A phenylalanine on a loop was the landmark of this site, an aromatic ring in a neighborhood rich in lysines, arginines and aspartates. It belonged to deoxyuridine 5'-triphosphate nucleotidohydrolase from Pancrustacea, the enzyme that hydrolyzes dUTP, and the binder was an antibody Fv. All structures and changes in binding described here were computed, and none was confirmed by measurement.

Target sequence: MPGETGCVLRFVKTTANAFSPVKGSVKAAGFDLRSAYDYEIPARGKELVKTDLQIQLPSGCYGRVAPRSGLAWKNHIDVGAGVIDEDYRGNVGVVMFNHGETSFKVCKGDRIAQLICERIFYPQLEECKELSDTERGAGGFGSTGTN

Starting Fv: VH: EVQLQQSGPELVKPGASVKMSCKASGYNTINNELHWVKQKPGQGLEWIGYIDTFEGEIKYNEKFKGKATLTSDKSSSTAYMELSSLTSEDSAVYYCARPETEGYWGQGTLVTVSA VL: DIVMTQSPATLSVTPGDRVSLSCRASQSVGTDVHWYRQKSHESPRLLIKYADYRMSGIPSRFSGSGSGSDFTLSINSVEPEDVGVYYCQNDKEGKNTFGSGTKLEIK

Predicted complex (target, then binder):
């Protein structure tokens, strides 16, 4: 089965500014994405940071653009809108929020996020009048376990 | 505005040590590496090493191990370089820099080793 | 360790000339080569990063090219203010090296 066990993420550098995605280790969850350009993100502002990459996700996957933990903790950087649909062929962008009080500089070549290929289902929707019961029922959010 | 401000010139005797500083202001960036570069009068640039001013990671050019010691103070965004056992070969301008990202360099610290 | 070799050592030119400065790495460095100019008594100034990315504020007469081990900085019409020493620099794997420099001077 093509792509099943050897699951492949295909990419194209759409300009000379792009950097190839890189996996830090064989077992890393995702591929490092690098900025194609310089940006300055204002304090408490946001920016769409372009990679100039076009991607083809493996069948049955969506792409999750995930934050790098160091940027969140050290620089107060958050990543928004991190879902790339399987059929998306546009420029892969990273929406970066700067929750800090000083401007944040992104330089060309910086590793700004990671791309994780996540397997999902594509269910059909079915509206029902009622749903079957479960043991948990409506008991979420801090329900205490007793036995 | 982003700046790297270095400490002033130093006149020191052979065998002594000198400690210089580099304060970063206006910087908030992914890469926290602050690099040090030596330039003797009329000569080229020689990389000494870097310190990550957040994580504390240090890397030296092998040539400068034992000569240079890099430290930093997270709270003041200041990096330091100490040069030990000074000789006339250490007389130079020393720059701190963020060369590969923003390309900003400090103004340099002139160290003169004089008997 | 990577050695960056620059040529020529000195380049004497007339204003308006087109010039090319060469930088060769001892092993492949992809596009991780950056170019600086240092004017007399000044700190180095980054001109081009990642082989061909011209920094904001650098005149369009400057351009860079190359990948792997051979890199070129071009100035398509030299001006008197371009006098200085040009260095290439590589930072692959966090190990930084500078070339020996090319001195650009006006005849």
């Amino acid at each position: 089965m093509p792509g099943e066990t050897g699951c492949v993420l295909r990419f194209v550098k759409t300009t000379a500014n792009a950097f190839s995605p890189v996996k830090g280790s064989v077992k890393a969850a995702g591929f490092d994405l690098r900025s194609a350009y310089d940006y300055e993100i204002p304090a408490r502002g946001k920016e769409l940071v372009k990679t100039d990459l076009q991607i083809q996700l493996p069948s049955g996957c969506y792409g999750r653009v995930a934050p790098r933990s160091g940027l969140a903790w050290k620089n107060h950087i958050d990543v928004g809108a991190g879902v790339i649909d399987e059929d998306y062929r546009g420029n892969v962008g990273v929406v970066m929020f700067n929750h800090g009080e000083t401007s944040f500089k992104v330089c060309k070549g910086d590793r700004i996020a990671q791309l994780i290929c996540e397997r999902i289902f594509y269910p059909q929707l079915e509206e029902c009048k009622e749903l079957s019961d479960t043991e948990r029922g409506a008991g979420g959010f801090g329900s205490t376990g007793t036995n | 505005e982003v700046q790297l401000q270095q400490s002033g010139p130093e006149l020191v005797k052979p065998g002594a040590s000198v400690k210089m500083s580099c304060k970063a202001s206006g910087y908030n960036t992914i890469n926290n590496e602050l690099h040090w570069v030596k330039q003797k009068p009329g000569q080229g640039l020689e990389w000494i090493g870097y310190i990550d001013t957040f994580e504390g990671e240090i890397k030296y050019n092998e040539k400068f191990k034992g000569k240079a010691t890099l430290t930093s103070d997270k709270s003041s965004s200041t990096a330091y370089m100490e040069l030990s056992s000074l000789t006339s070969e250490d007389s130079a301008v020393y720059y701190c820099a963020r060369p590969e990202t923003e390309g900003y360099w400090g103004q340099g610290t002139l160290v003169t080793v004089s008997a | 360790d990577i050695v960056m070799t620059q040529s020529p050592a000195t380049l004497s030119v007339t204003p308006g000339d087109r010039v090319s400065l060469s930088c060769r790495a001892s092993q492949s460095v992809g596009t991780d080569v950056h170019w600086y100019r240092q004017k007399s008594h000044e700190s180095p100034r980054l001109l081009i990063k990642y082989a061909d990315y011209r920094m904001s504020g650098i005149p369009s007469r400057f351009s860079g090219s190359g990948s792997g081990s051979d890199f070129t900085l071009s100035i398509n019409s030299v001006e008197p203010e371009d006098v200085g020493v040009y260095y290439c620099q590589n930072d692959k794997e966090g190990k930084n090296t500078f070339g020996s420099g090319t001195k650009l001077e006006i005849k």

Numbering runs sequentially along each chain. The prefixes H: and L: mark the antibody's heavy and light chains, and unprefixed residues belong to the target.

In the starting model, L:Tyr50 rested on that phenylalanine, Phe19, while CDR-H1 lay along the strand carrying Phe104 and Lys105. Each mutant was made from the incumbent, the best design up to that point, and compared with it.

When H:Asn32Gln, H:Tyr104Phe and L:Lys49Asn were put into the binder, predicted affinity fell sharply. The mutant could not be placed reliably on the target. The heavy-chain residues had only grazed Lys74 and Lys105, but L:Lys49, in the framework, had formed a salt bridge with Asp38 that a neutral amide could not reproduce. Any of the substitutions might have been responsible.

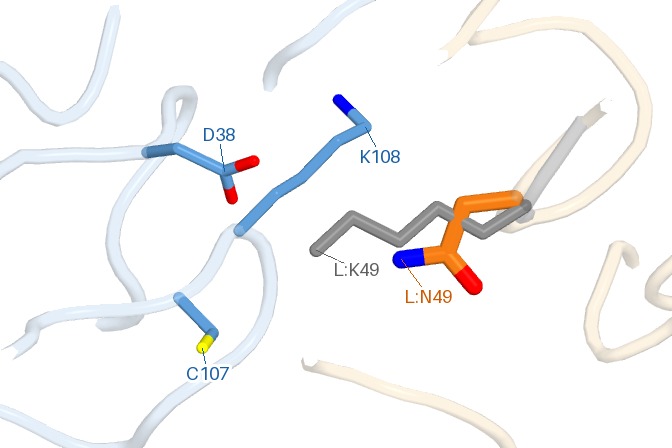
L:Lys49Asn near Asp38, Cys107 and Lys108, with the mutant laid onto the earlier pose, the old side chain in gray, the new in orange and target residues in blue. Each close-up shows one of several predicted models, with close polar atoms joined by dashes; only those that persist from model to model count as bonds in the text.

The mutant carrying H:Thr29Leu, H:Ile30Ser, L:Tyr50Leu and L:Met55His behaved in the model as a severely compromised binder. It too lacked a credible pose. H:Thr29 had hydrogen-bonded to Asn75 and the Lys105 backbone, H:Ile30 had packed on Leu71, Phe104 and Asp110, and L:Tyr50 had covered Phe19, Lys108 and Gly109. L:Met55 had been marginal. Altering packing residues in both chains at once probably removed too much support.

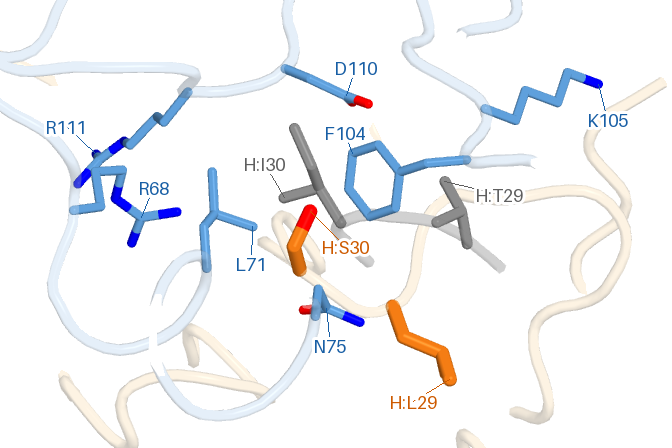
H:Ile30Ser and H:Thr29Leu beside Leu71, Asn75, Phe104, Lys105 and Asp110.

H:Asn28Ser, H:Phe54Asp, H:Thr101Val and L:Tyr50His together greatly weakened predicted binding. No dependable complex emerged. H:Asn28, in CDR-H1, had hydrogen-bonded to Asn75, Thr102 and the Ser103 backbone, a network that a short serine would struggle to span. The mutant also gave up the ring of H:Phe54 against Lys74 and changed the residues lying on Cys107 and Phe19.

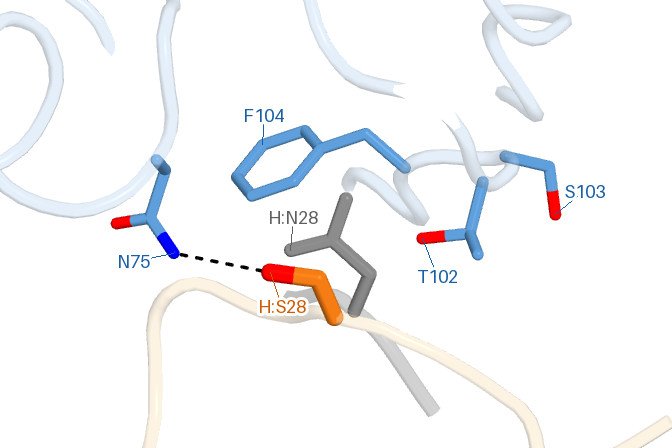
H:Asn28Ser among Asn75, Thr102, Ser103 and Phe104.

With H:Thr29Ser, H:Ile30Ala, H:Phe54Tyr and L:Gly30Glu in the binder, predicted affinity rose. H:Ser29 packed on Lys105 in place of the threonine's hydrogen bonds, and H:Ala30 kept Leu71 and Asp110 but lost Phe104. H:Tyr54 still lay on Lys74, while L:Glu30 brought a negative charge to the fringe of Lys13. These contacts did not readily explain the gain. All four substitutions passed into the new incumbent.

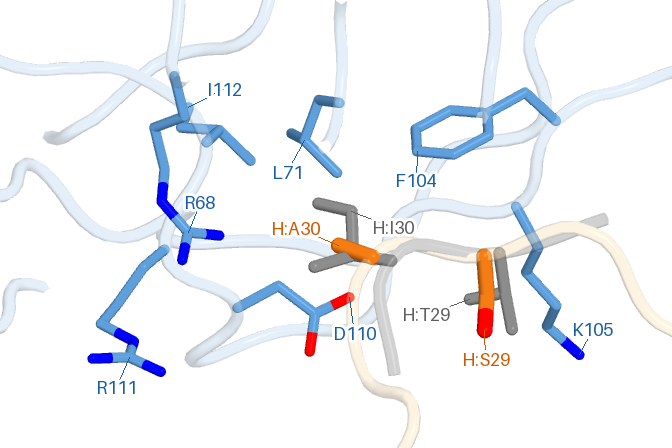
H:Ile30Ala and H:Thr29Ser near Leu71, Phe104, Lys105 and Asp110.

The combination of H:Ala30Ile, H:Glu102Ser and L:Tyr53His was modelled as a poorer binder. The isoleucine regained Phe104 and reached Ile112, and L:Asp52 acquired a salt bridge with Lys108. However, H:Ser102 in CDR-H3 only brushed Lys105 and Cys107, where the glutamate had packed, and L:His53 in CDR-L2 kept Lys108 but lost Asp38. The shorter side chains may have cost more than the isoleucine supplied.

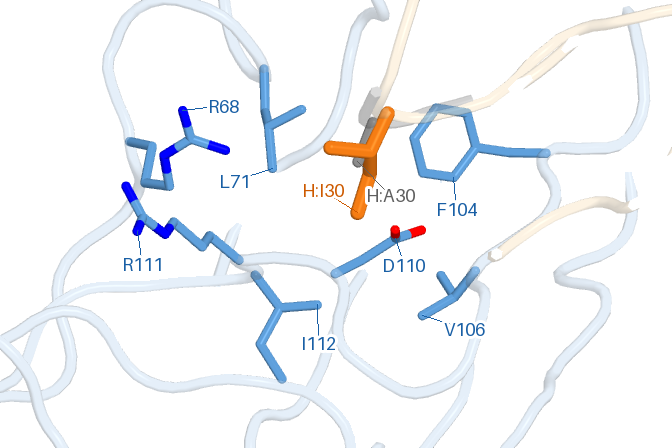
H:Ala30Ile beside Leu71, Phe104, Asp110 and Ile112.

L:Ala51Ile, L:Tyr53Glu and L:Gly94Tyr left predicted binding essentially unchanged. In CDR-L3, where glycine had made no lasting contact, L:Tyr94 packed on Val22, Asp32 and Arg111 and hydrogen-bonded to Asp32. L:Glu53 paired with Lys108 but left Asp38, and L:Ile51 stayed clear of the target. The pose shifted, bringing H:Ala30 to Phe104 and the Lys105 backbone and H:Glu33 to Arg111, while parting H:Glu102 from Lys105 and L:Lys49 from Asp38. Gains and losses apparently balanced, and the incumbent stayed.

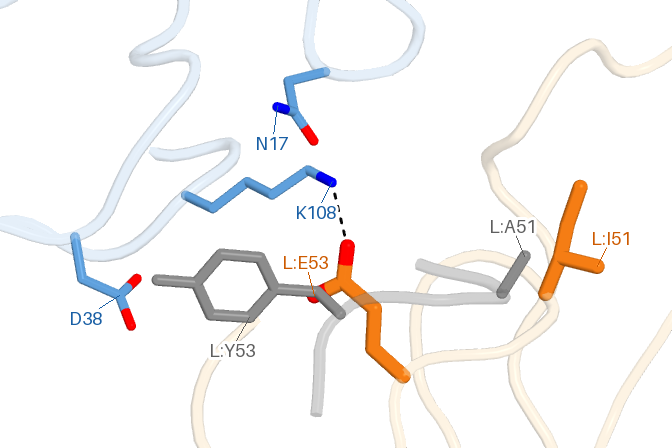
L:Tyr53Glu and L:Ala51Ile near Asn17, Asp38 and Lys108.

On introducing H:Glu100Phe, H:Thr101Ser, H:Glu102Thr and L:Ala51Thr, computed affinity fell. H:100 and L:51 had no stable contact before or after. H:Ser101 lost the threonine's packing on Cys107, and H:Thr102 no longer reached Lys105 and merely skimmed Cys107. A looser grip by CDR-H3 was the likely cause, since a long acidic side chain at H:102 suited the neighboring lysine.

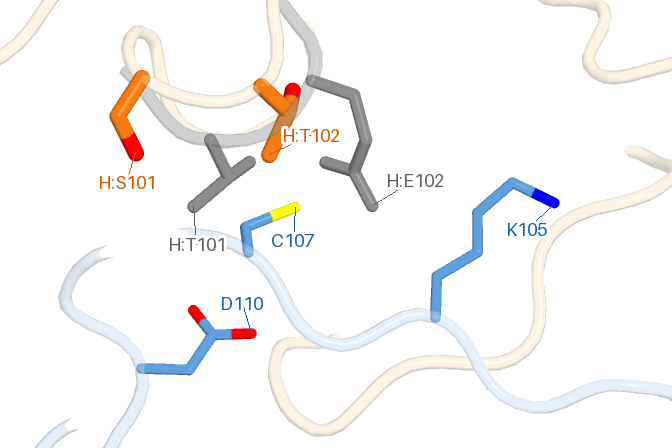
H:Glu102Thr and H:Thr101Ser facing Lys105, Cys107 and Asp110.

The mutant bearing H:Tyr54Leu, L:Asp52Ser and L:Tyr53Arg came out as a weaker binder in the prediction. H:Leu54, in CDR-H2, retained Lys74 and added Gly70 and Leu71. L:Arg53, however, traded packing on Asp38 and Lys108 for a positive charge close to that lysine, just as L:Asp52Ser removed a nearby negative one. Repulsion plausibly outweighed the gains of the shifted pose, which included a salt bridge from H:Asp52 to Arg68.

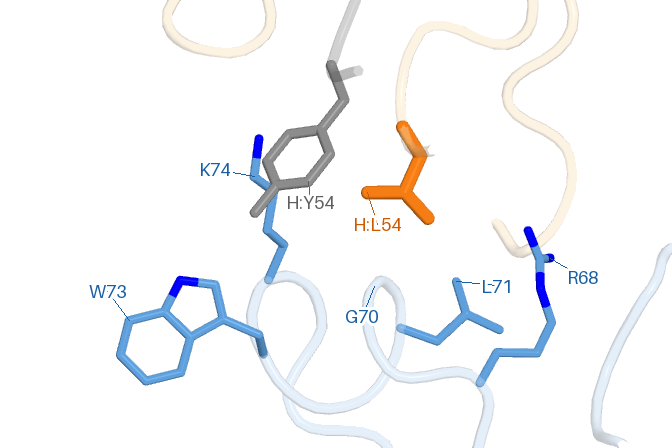
H:Tyr54Leu near Gly70, Leu71, Trp73 and Lys74.

L:Asp32Glu, L:Ala51Ile and L:Gly94Tyr strengthened predicted binding. Longer by one methylene, L:Glu32 in CDR-L1 packed on Phe19 and formed a salt bridge with Arg34. L:Tyr94 again engaged Val22, Asp32 and Arg111, and L:Ile51 again made no contact. H:Ala30 moved from Leu71 to Phe104 and the Lys105 backbone, and H:Glu33 paired with Arg111, although L:Lys49 and L:Tyr53 let go of Asp38.

This mutant became the incumbent. It shared L:Ile51 and L:Tyr94 with the earlier neutral mutant, so its advantage lay in gaining L:Glu32, keeping L:Tyr53, or both.

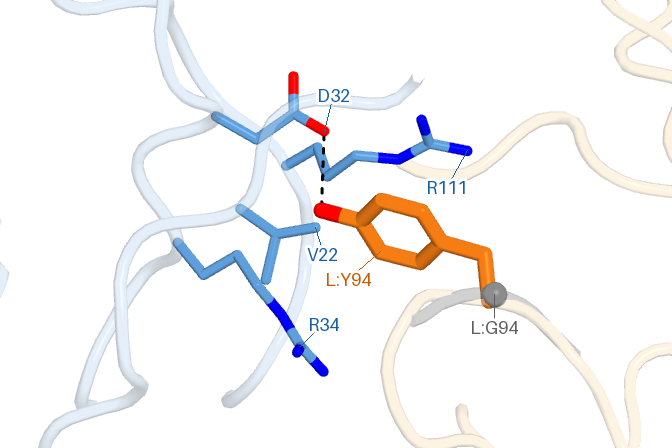
L:Gly94Tyr with Val22, Asp32, Arg34 and Arg111, the old binder laid onto the new pose.

When H:Thr101Ser, L:Thr31Asn and L:Lys95Leu were added, predicted affinity rose. H:Ser101 hydrogen-bonded to Asp110, which the threonine had only approached. L:Asn31 turned a glancing contact into packing on Phe19 and a hydrogen bond to the Ala18 backbone, while L:95 remained off the interface. All three were carried forward. The serine had made no such bond in the earlier CDR-H3 mutant, so its value seemed to depend on its surroundings.

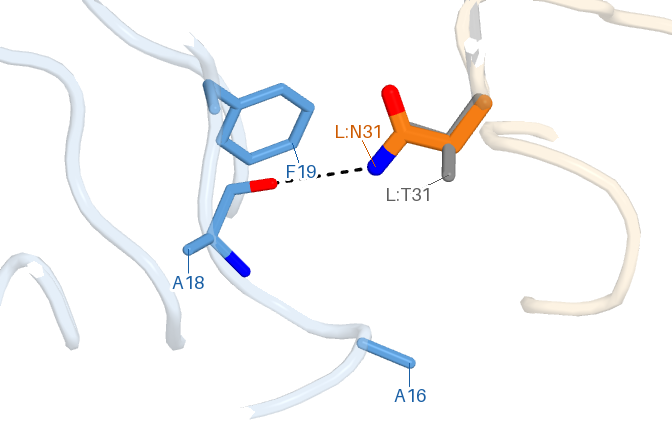
L:Thr31Asn beside Ala16, Ala18 and Phe19.

The mutant with H:Glu102Pro, L:Tyr53Glu and L:Asn96Gly was computed to be a much poorer binder. In the incumbent, H:Glu102 formed a salt bridge with Lys105 and packed on Cys107, but proline scarcely met either. L:Glu53 paired with Lys108 at the cost of the tyrosine's renewed packing and hydrogen bond with Asp38. L:96 made no contact, yet L:Asn31 lost Ala18 and Phe19 and H:Tyr54 lost Asn75, suggesting that the disturbance had spread.

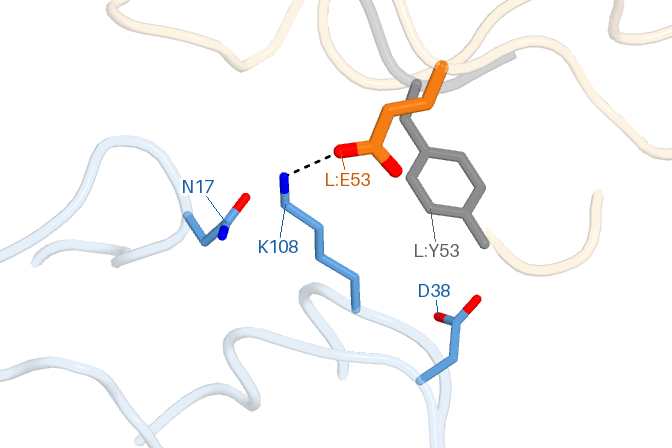
L:Tyr53Glu near Asn17, Asp38 and Lys108.

H:Ser29Tyr, H:Glu33Asp and L:Glu30Asn sharply weakened modelled binding. With no trustworthy pose, only the old contacts offered clues. A bulky ring may have crowded Lys105, and the shorter H:Asp33 may have fallen short of Arg111. L:Glu30 had by now settled into a salt bridge with Lys13 and a hydrogen bond to Ser20, and asparagine lacked the charge for the former.

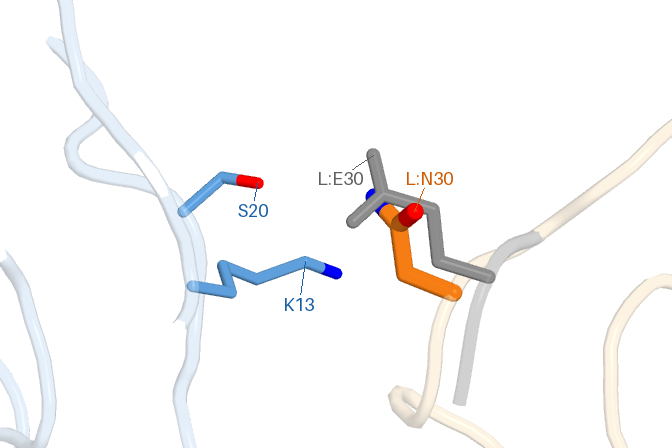
L:Glu30Asn beside Lys13 and Ser20.

Putting H:Ala30Val, H:Glu55Asp and L:Glu30Asp into the binder lowered predicted affinity. L:Asp30 preserved the bonds to Lys13 and Ser20, and H:Val30 exchanged Val106 for Leu71. The clearest loss was in CDR-H2, where H:Glu55 had formed a salt bridge with Arg68 and a hydrogen bond to the Gly70 backbone. Aspartate kept the charge but apparently lacked the reach. H:Asp52 also lost Arg68, and H:Ser101 lost Asp110.

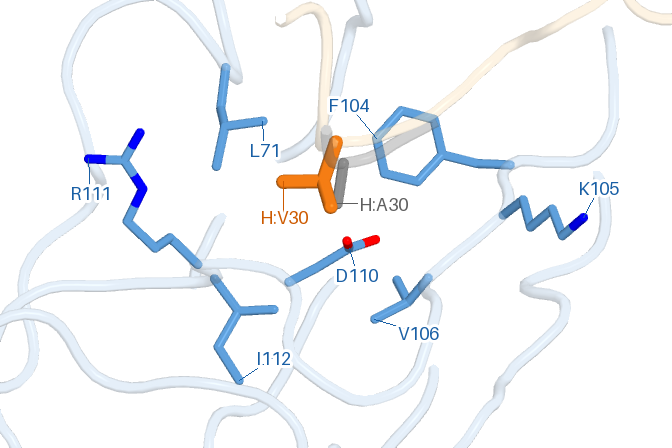
H:Ala30Val among Leu71, Phe104, Val106 and Asp110.

The mutant combining H:Ala30Leu, H:Tyr54Phe and L:Glu30Leu behaved as a far weaker binder in the calculation. Its placement was uncertain. Leucine may have been too large where H:Ala30 had nestled against Phe104, Val106 and Asp110, although isoleucine had fitted in earlier designs. L:Leu30 could make neither polar bond to Lys13 or Ser20, and H:Phe54 removed a hydroxyl from the ring lying on Gly70, Lys74 and Asn75.

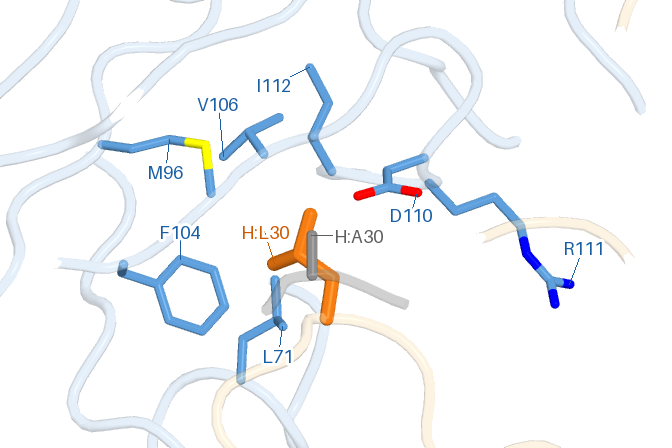
H:Ala30Leu near Leu71, Met96, Phe104, Val106 and Asp110.

H:Tyr54Arg, H:Ser101Asp and L:Tyr50Lys greatly reduced predicted binding. No convincing pose was found, but each substitution threatened to bring like charges together. H:Arg54 replaced a ring next to Lys74, and H:Asp101 replaced the hydroxyl bonded to Asp110. L:Lys50 took the place of a tyrosine that had packed on Phe19 and Lys108 and hydrogen-bonded to Arg34.

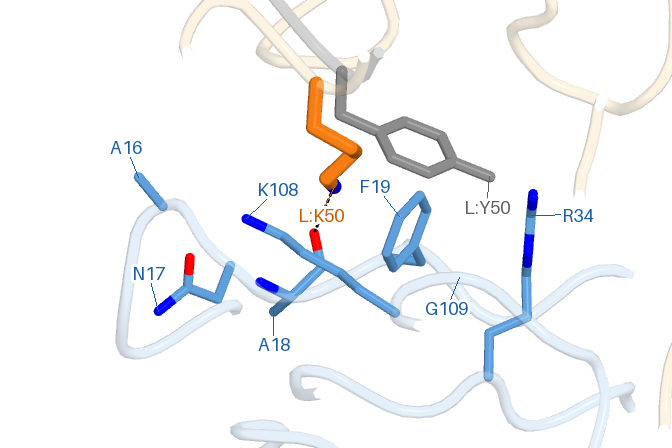
L:Tyr50Lys among Phe19, Arg34, Lys108 and Gly109.

Once H:Ser29Gly, H:Glu55Tyr, H:Glu57Gln and L:Glu30Asp were introduced, computed affinity dropped steeply. H:Tyr55 packed on Arg68 and Gly70 and bonded to the Ser69 and Gly70 backbone, but could not form the glutamate's salt bridge. H:Gln57 lost the ion pair with Arg111, and H:Asp52 and H:Tyr50 also parted from those arginines. H:Gly29 only brushed Lys105, and L:Asp30 kept Lys13 but lost Ser20. New contacts with Leu71, Trp73 and Lys74 seemingly could not make up for the missing charge pairs.

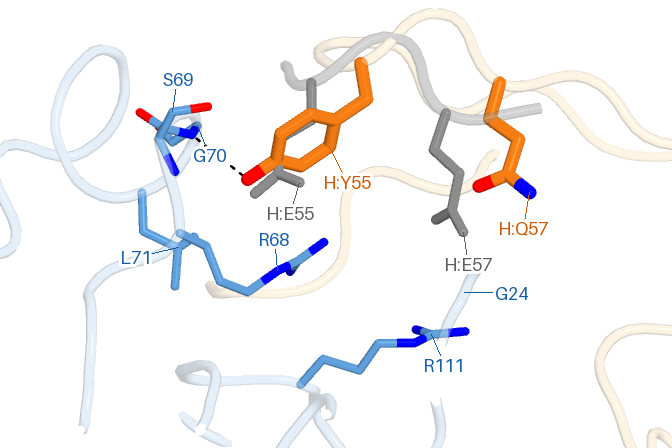
H:Glu55Tyr and H:Glu57Gln near Arg68, Ser69, Gly70 and Arg111.

The mutant carrying H:Asn31Lys, H:Ser101Tyr and L:Tyr94Glu was predicted to be a badly compromised binder. L:Glu94 kept none of the tyrosine's contacts with Val22, Asp32 and Arg111, perhaps because Asp32 repelled it. H:Tyr101 packed on Cys107 instead of bonding to Asp110, and H:Lys31 lost the asparagine's faint contact with that aspartate. The pose shifted, pairing H:Glu55 with Lys74 but pulling H:Asn28 from Thr102 and Ser103, and H:Ala30 from Phe104.

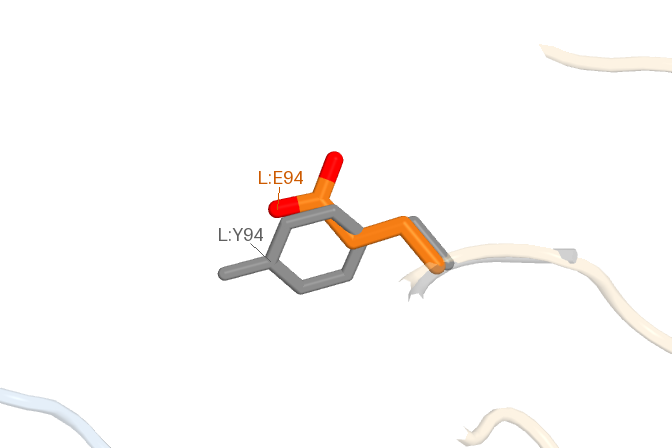
L:Tyr94Glu, with the old binder laid onto the new pose and no target residue close enough to be drawn.

The best design overall was therefore the incumbent that had acquired H:Thr101Ser, L:Thr31Asn and L:Lys95Leu. It also retained H:Thr29Ser, H:Ile30Ala, H:Phe54Tyr, L:Gly30Glu, L:Asp32Glu, L:Ala51Ile and L:Gly94Tyr. Its interface was modelled with confidence, and it was predicted to bind far better than the starting Fv.

Its sequence: VH: EVQLQQSGPELVKPGASVKMSCKASGYNSANNELHWVKQKPGQGLEWIGYIDTYEGEIKYNEKFKGKATLTSDKSSSTAYMELSSLTSEDSAVYYCARPESEGYWGQGTLVTVSA VL: DIVMTQSPATLSVTPGDRVSLSCRASQSVENEVHWYRQKSHESPRLLIKYIDYRMSGIPSRFSGSGSGSDFTLSINSVEPEDVGVYYCQNDKEYLNTFGSGTKLEIK

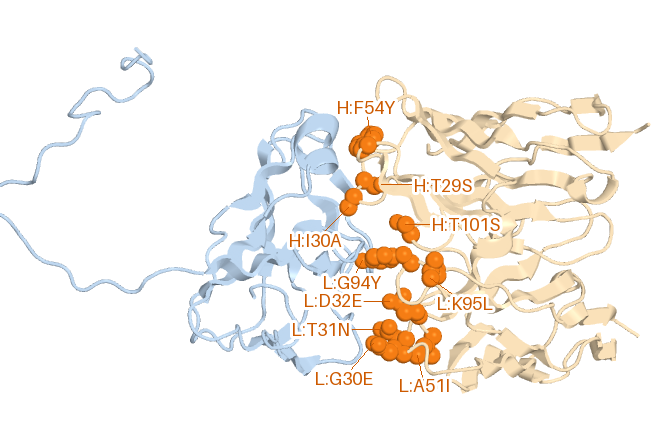
The whole final complex, with the target in pale blue, the binder in pale orange and the side chains that differ from the start as orange spheres.

Because substitutions always came in groups, the preferences of individual positions remained inferences. Along the Phe104 strand, the predictions favored H:Asn28 for its hydrogen bonds, followed by a small serine at H:29 and alanine at H:30. They favored acids opposite the target's basic residues: H:Glu33 and H:Glu57 at Arg111, H:Asp52 and H:Glu55 at Arg68, H:Glu102 at Lys105, L:Glu30 at Lys13 and L:Glu32 at Arg34. Length appeared to matter as well as charge, particularly at H:55 and L:32.

Tyrosines were favored where a ring could pack on a partly polar surface, with L:Tyr50 on Phe19, L:Tyr53 on Asp38, L:Tyr94 on Val22 and Asp32, and H:Tyr54 on Lys74. Compact polar side chains completed the fit, H:Ser101 at Asp110 and L:Asn31 at the Ala18 backbone. The predictions argued against adding bulk at H:29 or H:30, shortening or neutralizing the paired glutamates, giving up the tyrosine rings, and placing like charges beside Lys74, Lys108, Asp32 or Asp110.